Researcher: The target is the host attachment protein from Paracoccaceae: MTTMTRNCWLVVVDGDGAMILENAGTVTAPDLRVIDRIATPGAMGAADRWPAREEASDRARLAETAMVAMLMTRLAFAVRQSRMSRLAIAAPPHLLEAIRTRLDDNLRSRVVIMLPKTLTHHPLEQVVAVINEAMLRAA

The starting minibinder is: SERLRLFRYLMRRMERMYEITDAGSPERQEATALLGQILAGAGNPERRARAVREFDALADRVEEREERRARQ

Here is the predicted structure of the unmutated complex.
Amino acid sequence: MTTMTRNCWLVVVDGDGAMILENAGTVTAPDLRVIDRIATPGAMGAADRWPAREEASDRARLAETAMVAMLMTRLAFAVRQSRMSRLAIAAPPHLLEAIRTRLDDNLRSRVVIMLPKTLTHHPLEQVVAVINEAMLRAA
Amino acid sequence: SERLRLFRYLMRRMERMYEITDAGSPERQEATALLGQILAGAGNPERRARAVREFDALADRVEEREERRARQ
């Protein structure tokens, strides 16, 4: 596996949620299209602040755990529906590790790269470039 | 403990809902919003309990719909 193929799904994740993308283009002219979004429960804008730091931190961790669980269920369903052949995941390190621990054998066999980067605020064109470069180096 | 047991329960219902609904489902969005309210309502047991009841009712409707489809 050296480049992003047509049937490769890309998941980009941060604390506010996950975005699932599919390449609708070709290997040499990729075209990422949004398949689905998974929102972290209670994720809100910058104005939403928790009053107690310890309580807010625990709540945020549970919410991220919920988001990861929902993401993994969604990916497992895509595999059962034969909708996804290969999977690339980009996430901040702590979320990437949470995802890694929930990968079953079927999903694990489809993962071509796990990149510890937050790409959720990047233009899709830049996301393509970062993922393709990472895939070529892993080859 | 009791908070973790509630969280585990809610996650089981969410996972089931994801198994039986389509991508982009309004029910997933509504359930996610209710879960956020439940997590934010830690200091108000009555509001939290109401949000949990609404979540349960939503999950029940979704699961009943799927059960009817499966019987066809």

Modeller: All structures and effects on binding discussed here come from computation, not measurement.

Researcher: The first trial is p.Ala23Arg, in a binder loop where alanine rests against target Asp36. What happens?

Modeller: It is expected to reduce affinity, and the binder can no longer be placed reliably. Arginine might seem a natural partner for aspartate, but this loop may lack room for it.

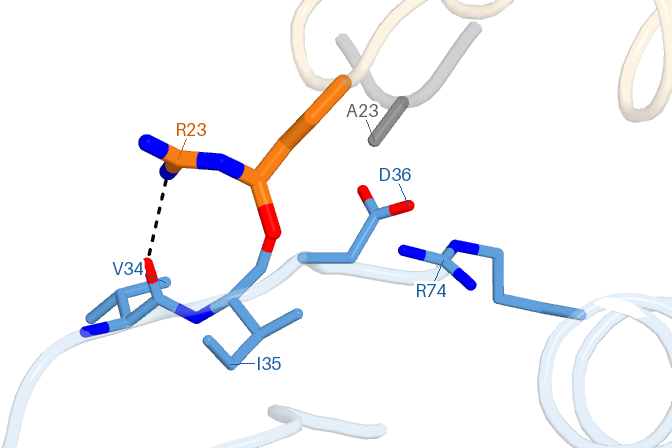
Close-up of p.Ala23Arg, with the old side chain gray, the new one orange, and target residues including Asp36 and Arg74 blue. Each close-up shows one of several predicted models, with close polar atoms joined by dashes; some don't hold up in repeat predictions, and the text doesn't count them.

Researcher: Binder Arg3, in helix 1, only grazes target Leu62. What about p.Arg3Glu?

Modeller: The modelled interaction gets weaker. No dependable binding arrangement emerges, so contacts cannot explain the cost of reversing this charge.

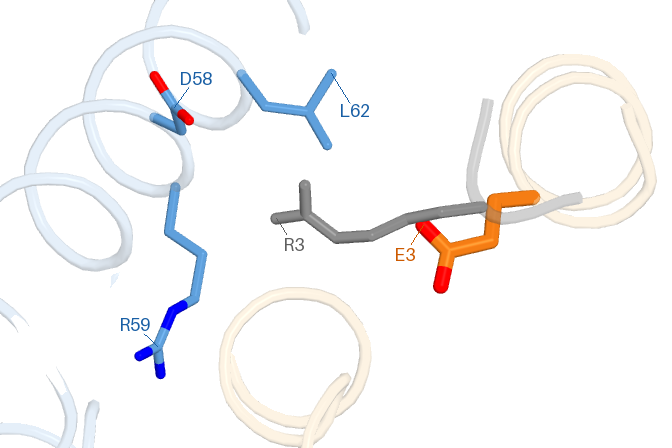
The p.Arg3Glu substitution beside target Asp58, Arg59 and Leu62.

Researcher: And p.Phe7Val? That binder ring lies against target Thr65 and Ala66.

Modeller: It is inferior by the score, and the binder's placement becomes uncertain. Valine is probably too short to cover this stretch of target helix.

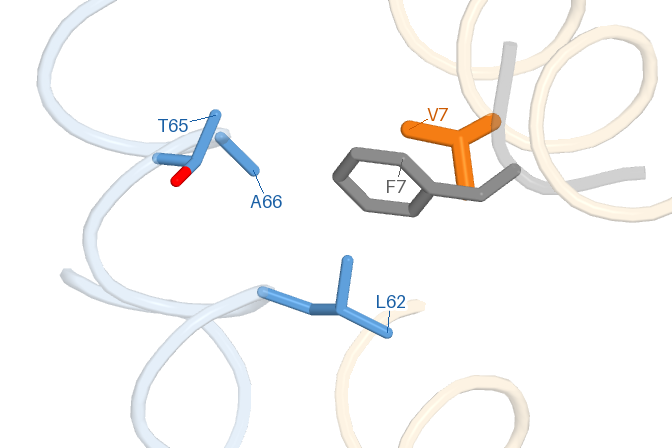
The p.Phe7Val substitution with target Leu62, Thr65 and Ala66.

Researcher: What does p.Arg3Thr do, replacing the arginine that brushes target Leu62?

Modeller: Predicted affinity is essentially unchanged, so the starting sequence remains the working design. Threonine makes no lasting contact, and binder Ala40 leaves target Trp50. Arginine seems dispensable here, suggesting that the earlier penalty came from introducing glutamate.

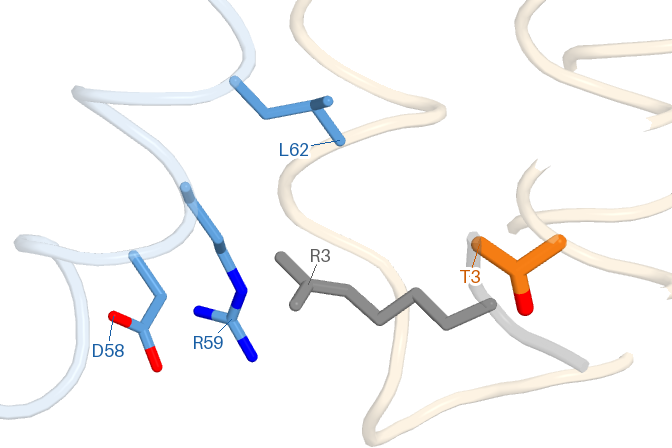
The p.Arg3Thr substitution near target Asp58, Arg59 and Leu62.

Researcher: In helix 2, binder Leu35 touches target Pro41. How does p.Leu35Phe fare?

Modeller: It is expected to enhance affinity and enters the working design. Phenylalanine keeps target Pro41 and also reaches target Ala66, although binder Thr32 loses its contact with that proline. The larger ring plausibly bridges the target's loop and helix.

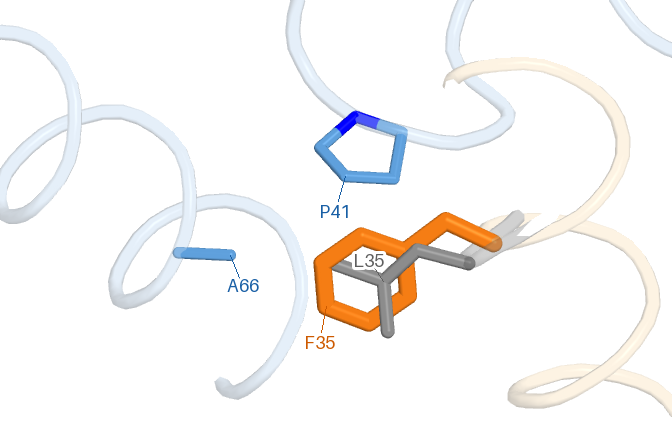
The p.Leu35Phe substitution with target Pro41 and Ala66.

Researcher: Next is p.Met11Tyr/p.Met14Trp in helix 1. Binder Met11 covers target Ala66 and Ala69, while binder Met14 meets target Met70.

Modeller: The modelled interaction gets much weaker, with no trustworthy arrangement of the complex. Two bulky aromatics may overcrowd the space between the helices, though neither can be blamed individually.

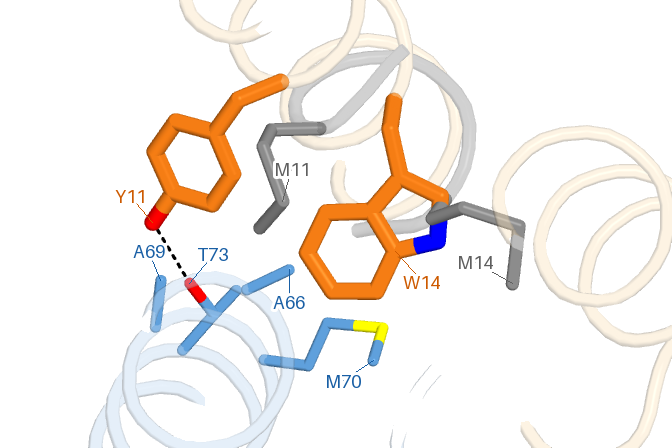
The p.Met11Tyr/p.Met14Trp substitutions with target Ala66, Ala69, Met70 and Thr73.

Researcher: What about p.Met14Leu, at the same contact with target Met70?

Modeller: It is inferior by the score. Leucine still meets that methionine, and binder Thr32 regains target Pro41, so the contacts offer no clear explanation. A flexible, unbranched side chain may simply fit better.

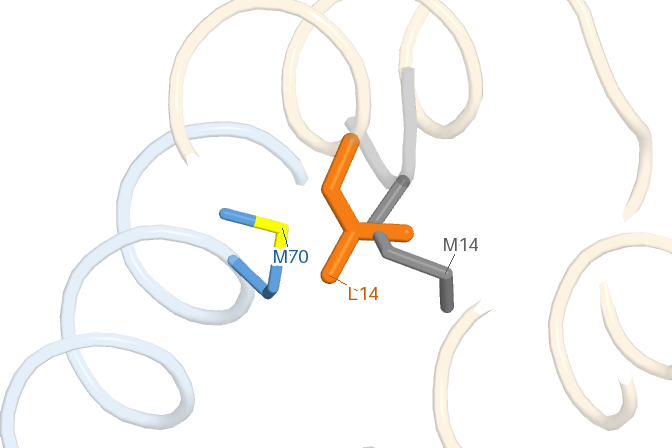
The p.Met14Leu substitution beside target Met70.

Researcher: Binder Phe7 now lies against target Leu62, Thr65 and Ala66. What follows from p.Phe7Leu?

Modeller: It is expected to reduce affinity. Leucine only skims target Leu62 and Ala66. Together with the valine result, this suggests that the patch needs the ring's breadth as well as its hydrophobicity.

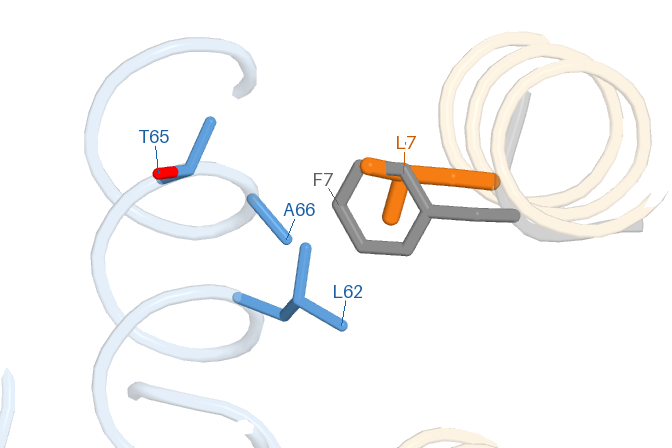
The p.Phe7Leu substitution with target Leu62, Thr65 and Ala66.

Researcher: And p.Met11Leu, where the binder's methionine covers target Ala66 and Ala69?

Modeller: The modelled interaction gets much stronger, and the working design takes this substitution. Leucine touches the same alanines, while binder Glu19 gains a salt bridge to target Arg80. Leucine favors helices and is less flexible than methionine, so it may seat helix 1 more snugly against those small side chains.

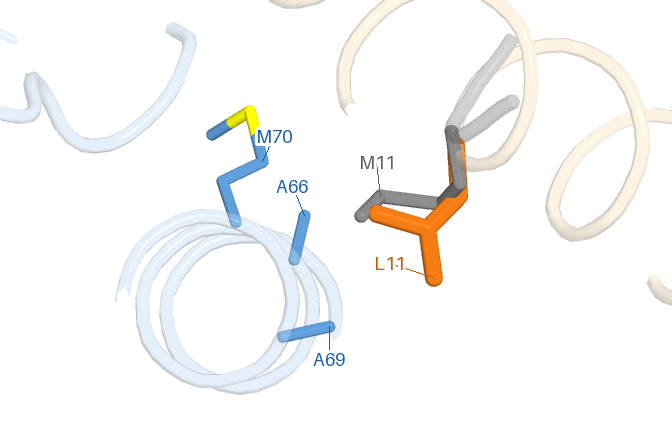
The p.Met11Leu substitution with target Ala66, Ala69 and Met70.

Researcher: What about p.Gly24Gln/p.Leu58Val? Neither binder residue, in the loop and helix 3 respectively, consistently touches the target.

Modeller: The pair is superior by the score, and both are carried forward. Neither new residue makes a lasting contact. However, binder Ala23 trades its packing against target Asp36 for a backbone hydrogen bond to it, and binder Arg28 gains a hydrogen bond to the backbone of target Arg37. The loop may settle differently, but the two contributions cannot be separated.

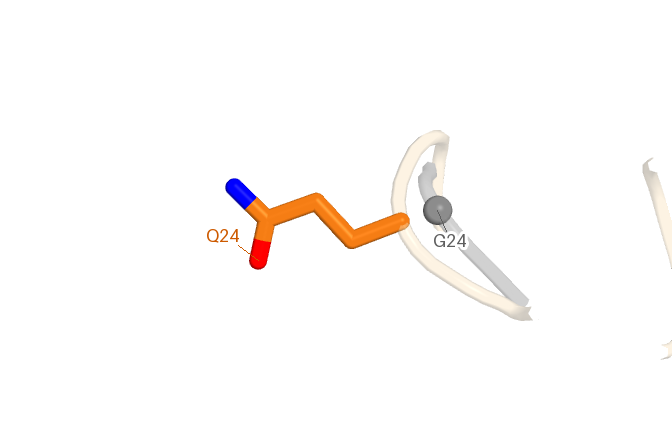
The p.Gly24Gln substitution, with no target residue near enough to draw.

Researcher: Binder Glu15, in helix 1, touches target Met70 and Thr73, hydrogen bonding to the latter. How does p.Glu15Lys compare?

Modeller: It is about level by the score and is not adopted. Lysine lies against target Ala69 and Thr73 without the hydrogen bond. Packing by its long side chain may make up the difference.

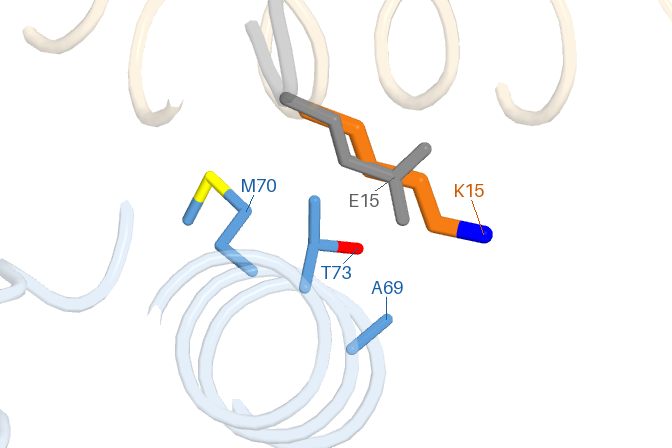
The p.Glu15Lys substitution with target Ala69, Met70 and Thr73.

Researcher: And p.Glu15Lys/p.Ala23Pro, changing that glutamate together with the alanine whose backbone bonds to target Asp36?

Modeller: The modelled interaction gets weaker. Lysine touches target Ala69, Met70 and Thr73. Proline meets target Asp36 without the hydrogen bond, and binder Arg28 loses its bond to target Arg37. Since lysine alone is neutral, proline is the likelier cause.

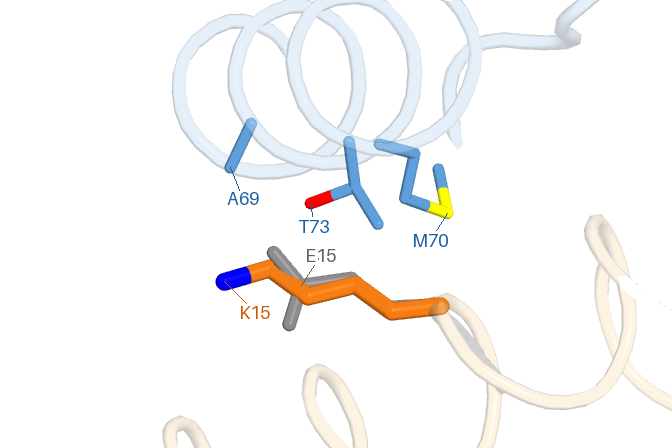
The p.Glu15Lys substitution of this pair, beside target Ala69, Met70 and Thr73.

Researcher: What about p.Met17Ile/p.Ala23Pro? Binder Met17, in helix 1, has no regular target partner, while binder Ala23 has its bond to target Asp36.

Modeller: This is expected to reduce affinity greatly. Isoleucine finds no partner either, and proline merely rests against the aspartate. Isoleucine's branching near the backbone might strain the helix, but this trial alone cannot apportion the loss.

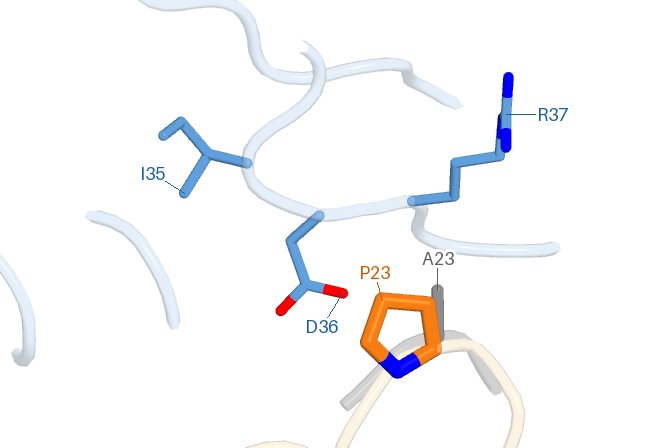
The p.Ala23Pro substitution of this pair, with target Ile35, Asp36 and Arg37.

Researcher: What does p.Ala23Pro do alone, at that backbone bond to target Asp36?

Modeller: It is inferior by the score. Packing again replaces the bond, and binder Arg28 loses its link to target Arg37. Proline has no backbone amide hydrogen to donate, which could explain a cost in all three trials containing it. The larger drop with p.Met17Ile suggests that isoleucine adds a penalty, at least alongside proline.

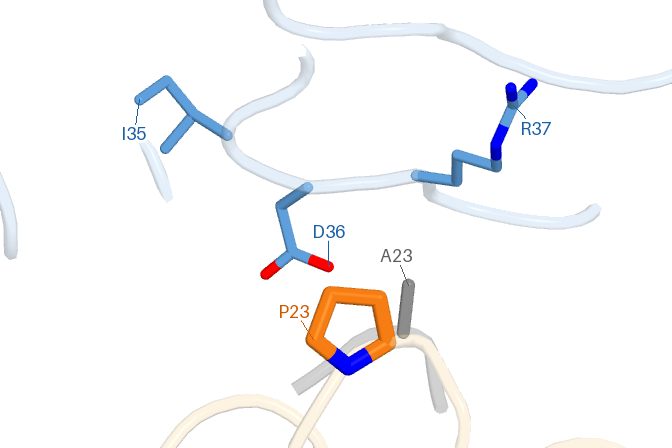
The p.Ala23Pro substitution alone, with target Ile35, Asp36 and Arg37.

Researcher: Binder Arg28, in helix 2, forms a salt bridge with target Asp36 and bonds to the backbone of target Arg37. What happens with p.Arg28Gln?

Modeller: The modelled interaction gets much weaker. Glutamine holds neither contact, and binder Tyr18 loses a hydrogen bond to the backbone of target Ala39, although binder Thr32 picks up target Pro41. Arginine's charge and reach probably anchor the binder to this strand.

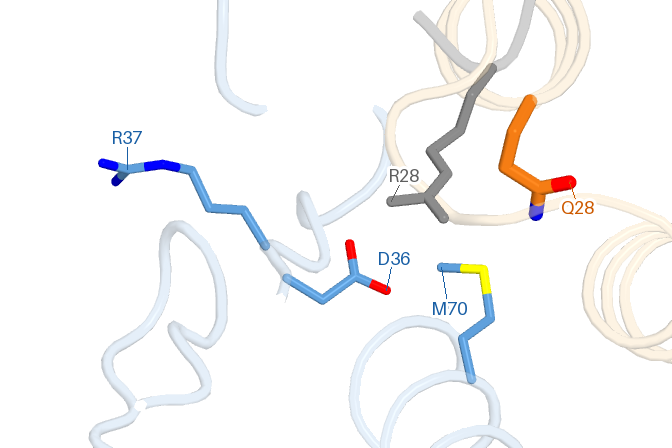
The p.Arg28Gln substitution with target Asp36, Arg37 and Met70.

Researcher: And p.Leu11Phe/p.Glu19Ile? Binder Leu11 covers target Ala66 and Ala69, while binder Glu19 touches target Thr73 and Phe77 and pairs with target Arg80.

Modeller: It is far inferior by the score. Phenylalanine shifts to target Ala69 and Met70, and isoleucine keeps the packing but loses the salt bridge. Binder Phe7 leaves target Ala66, binder Arg3 approaches the similarly charged target Arg59, and binder Ala23 and Leu39 pick up target Arg37 and Pro41, respectively. Crowding and the lost charge pair could both contribute.

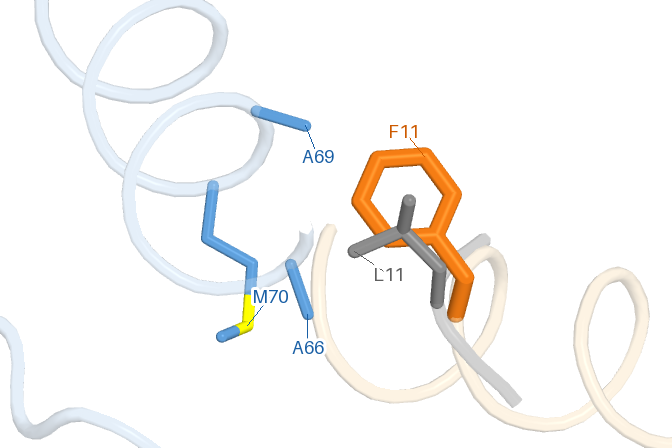
The p.Leu11Phe substitution with target Ala66, Ala69 and Met70.

Researcher: Binder Thr21 sits in the loop without a persistent target contact. What about p.Thr21Ser?

Modeller: It is expected to reduce affinity. Serine has no regular partner either, yet binder Ala23 reverts from hydrogen bonding to packing against target Asp36. Binder Tyr18 loses its bond to target Ala39, binder Glu19 leaves target Thr73, and binder Arg28 nears the positive target Arg74. Threonine may help hold the loop's shape.

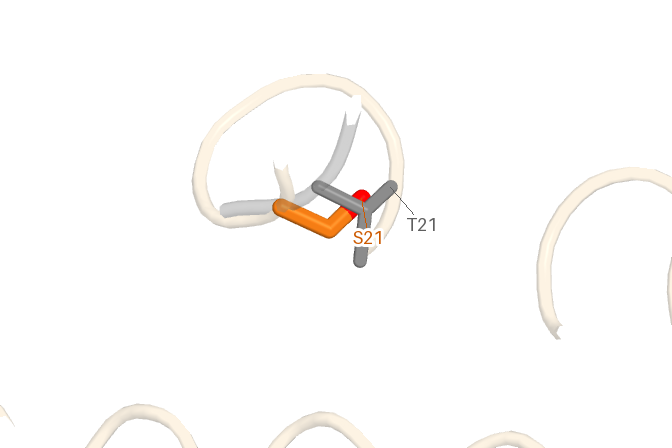
The p.Thr21Ser substitution, with no target residue within drawing range.

Researcher: Which design comes out best overall?

Modeller: The one carrying p.Met11Leu/p.Gly24Gln/p.Leu35Phe/p.Leu58Val. It is far superior to the start by the score, and its interface is predicted with confidence.

Its sequence is: SERLRLFRYLLRRMERMYEITDAQSPERQEATALFGQILAGAGNPERRARAVREFDAVADRVEEREERRARQ

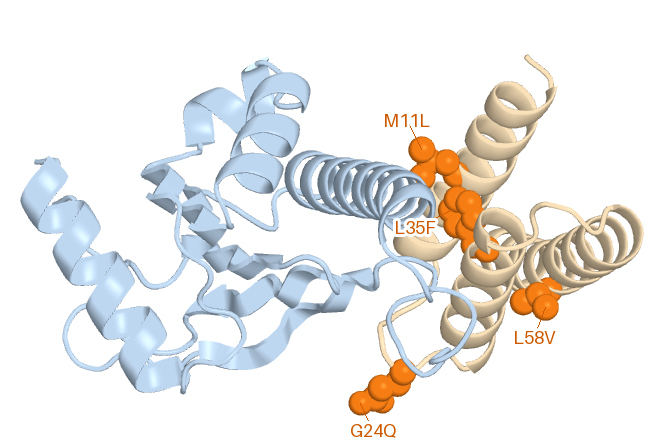
The final complex, with the target pale blue, the binder pale orange and side chains that differ from the start as orange spheres.

Researcher: What does this target want from a binder?

Modeller: The predictions favor a hydrophobic face sized to the target helix from Leu62 to Met70. On the binder, that means a broad ring at Phe7, compact Leu11, flexible Met14, and Phe35 spanning target Pro41 and Ala66.

Around that face, they favor polar anchors. Binder Arg28 pairs with target Asp36, and binder Glu19 with target Arg80. Binder Tyr18 bonds to the backbone of target Ala39, and the backbone of binder Ala23 bonds to target Asp36. Binder position 15 tolerates lysine, and position 3 threonine.

In the binder, the predictions argue against smaller side chains at 7, leucine at 14, glutamate at 3, glutamine at 28, and arginine or proline at 23. Aromatics at 11 and 14 and isoleucine at 17 or 19 are suspect, though seen only in paired substitutions. They also favor keeping binder Thr21, which appears to support the interface without being part of it.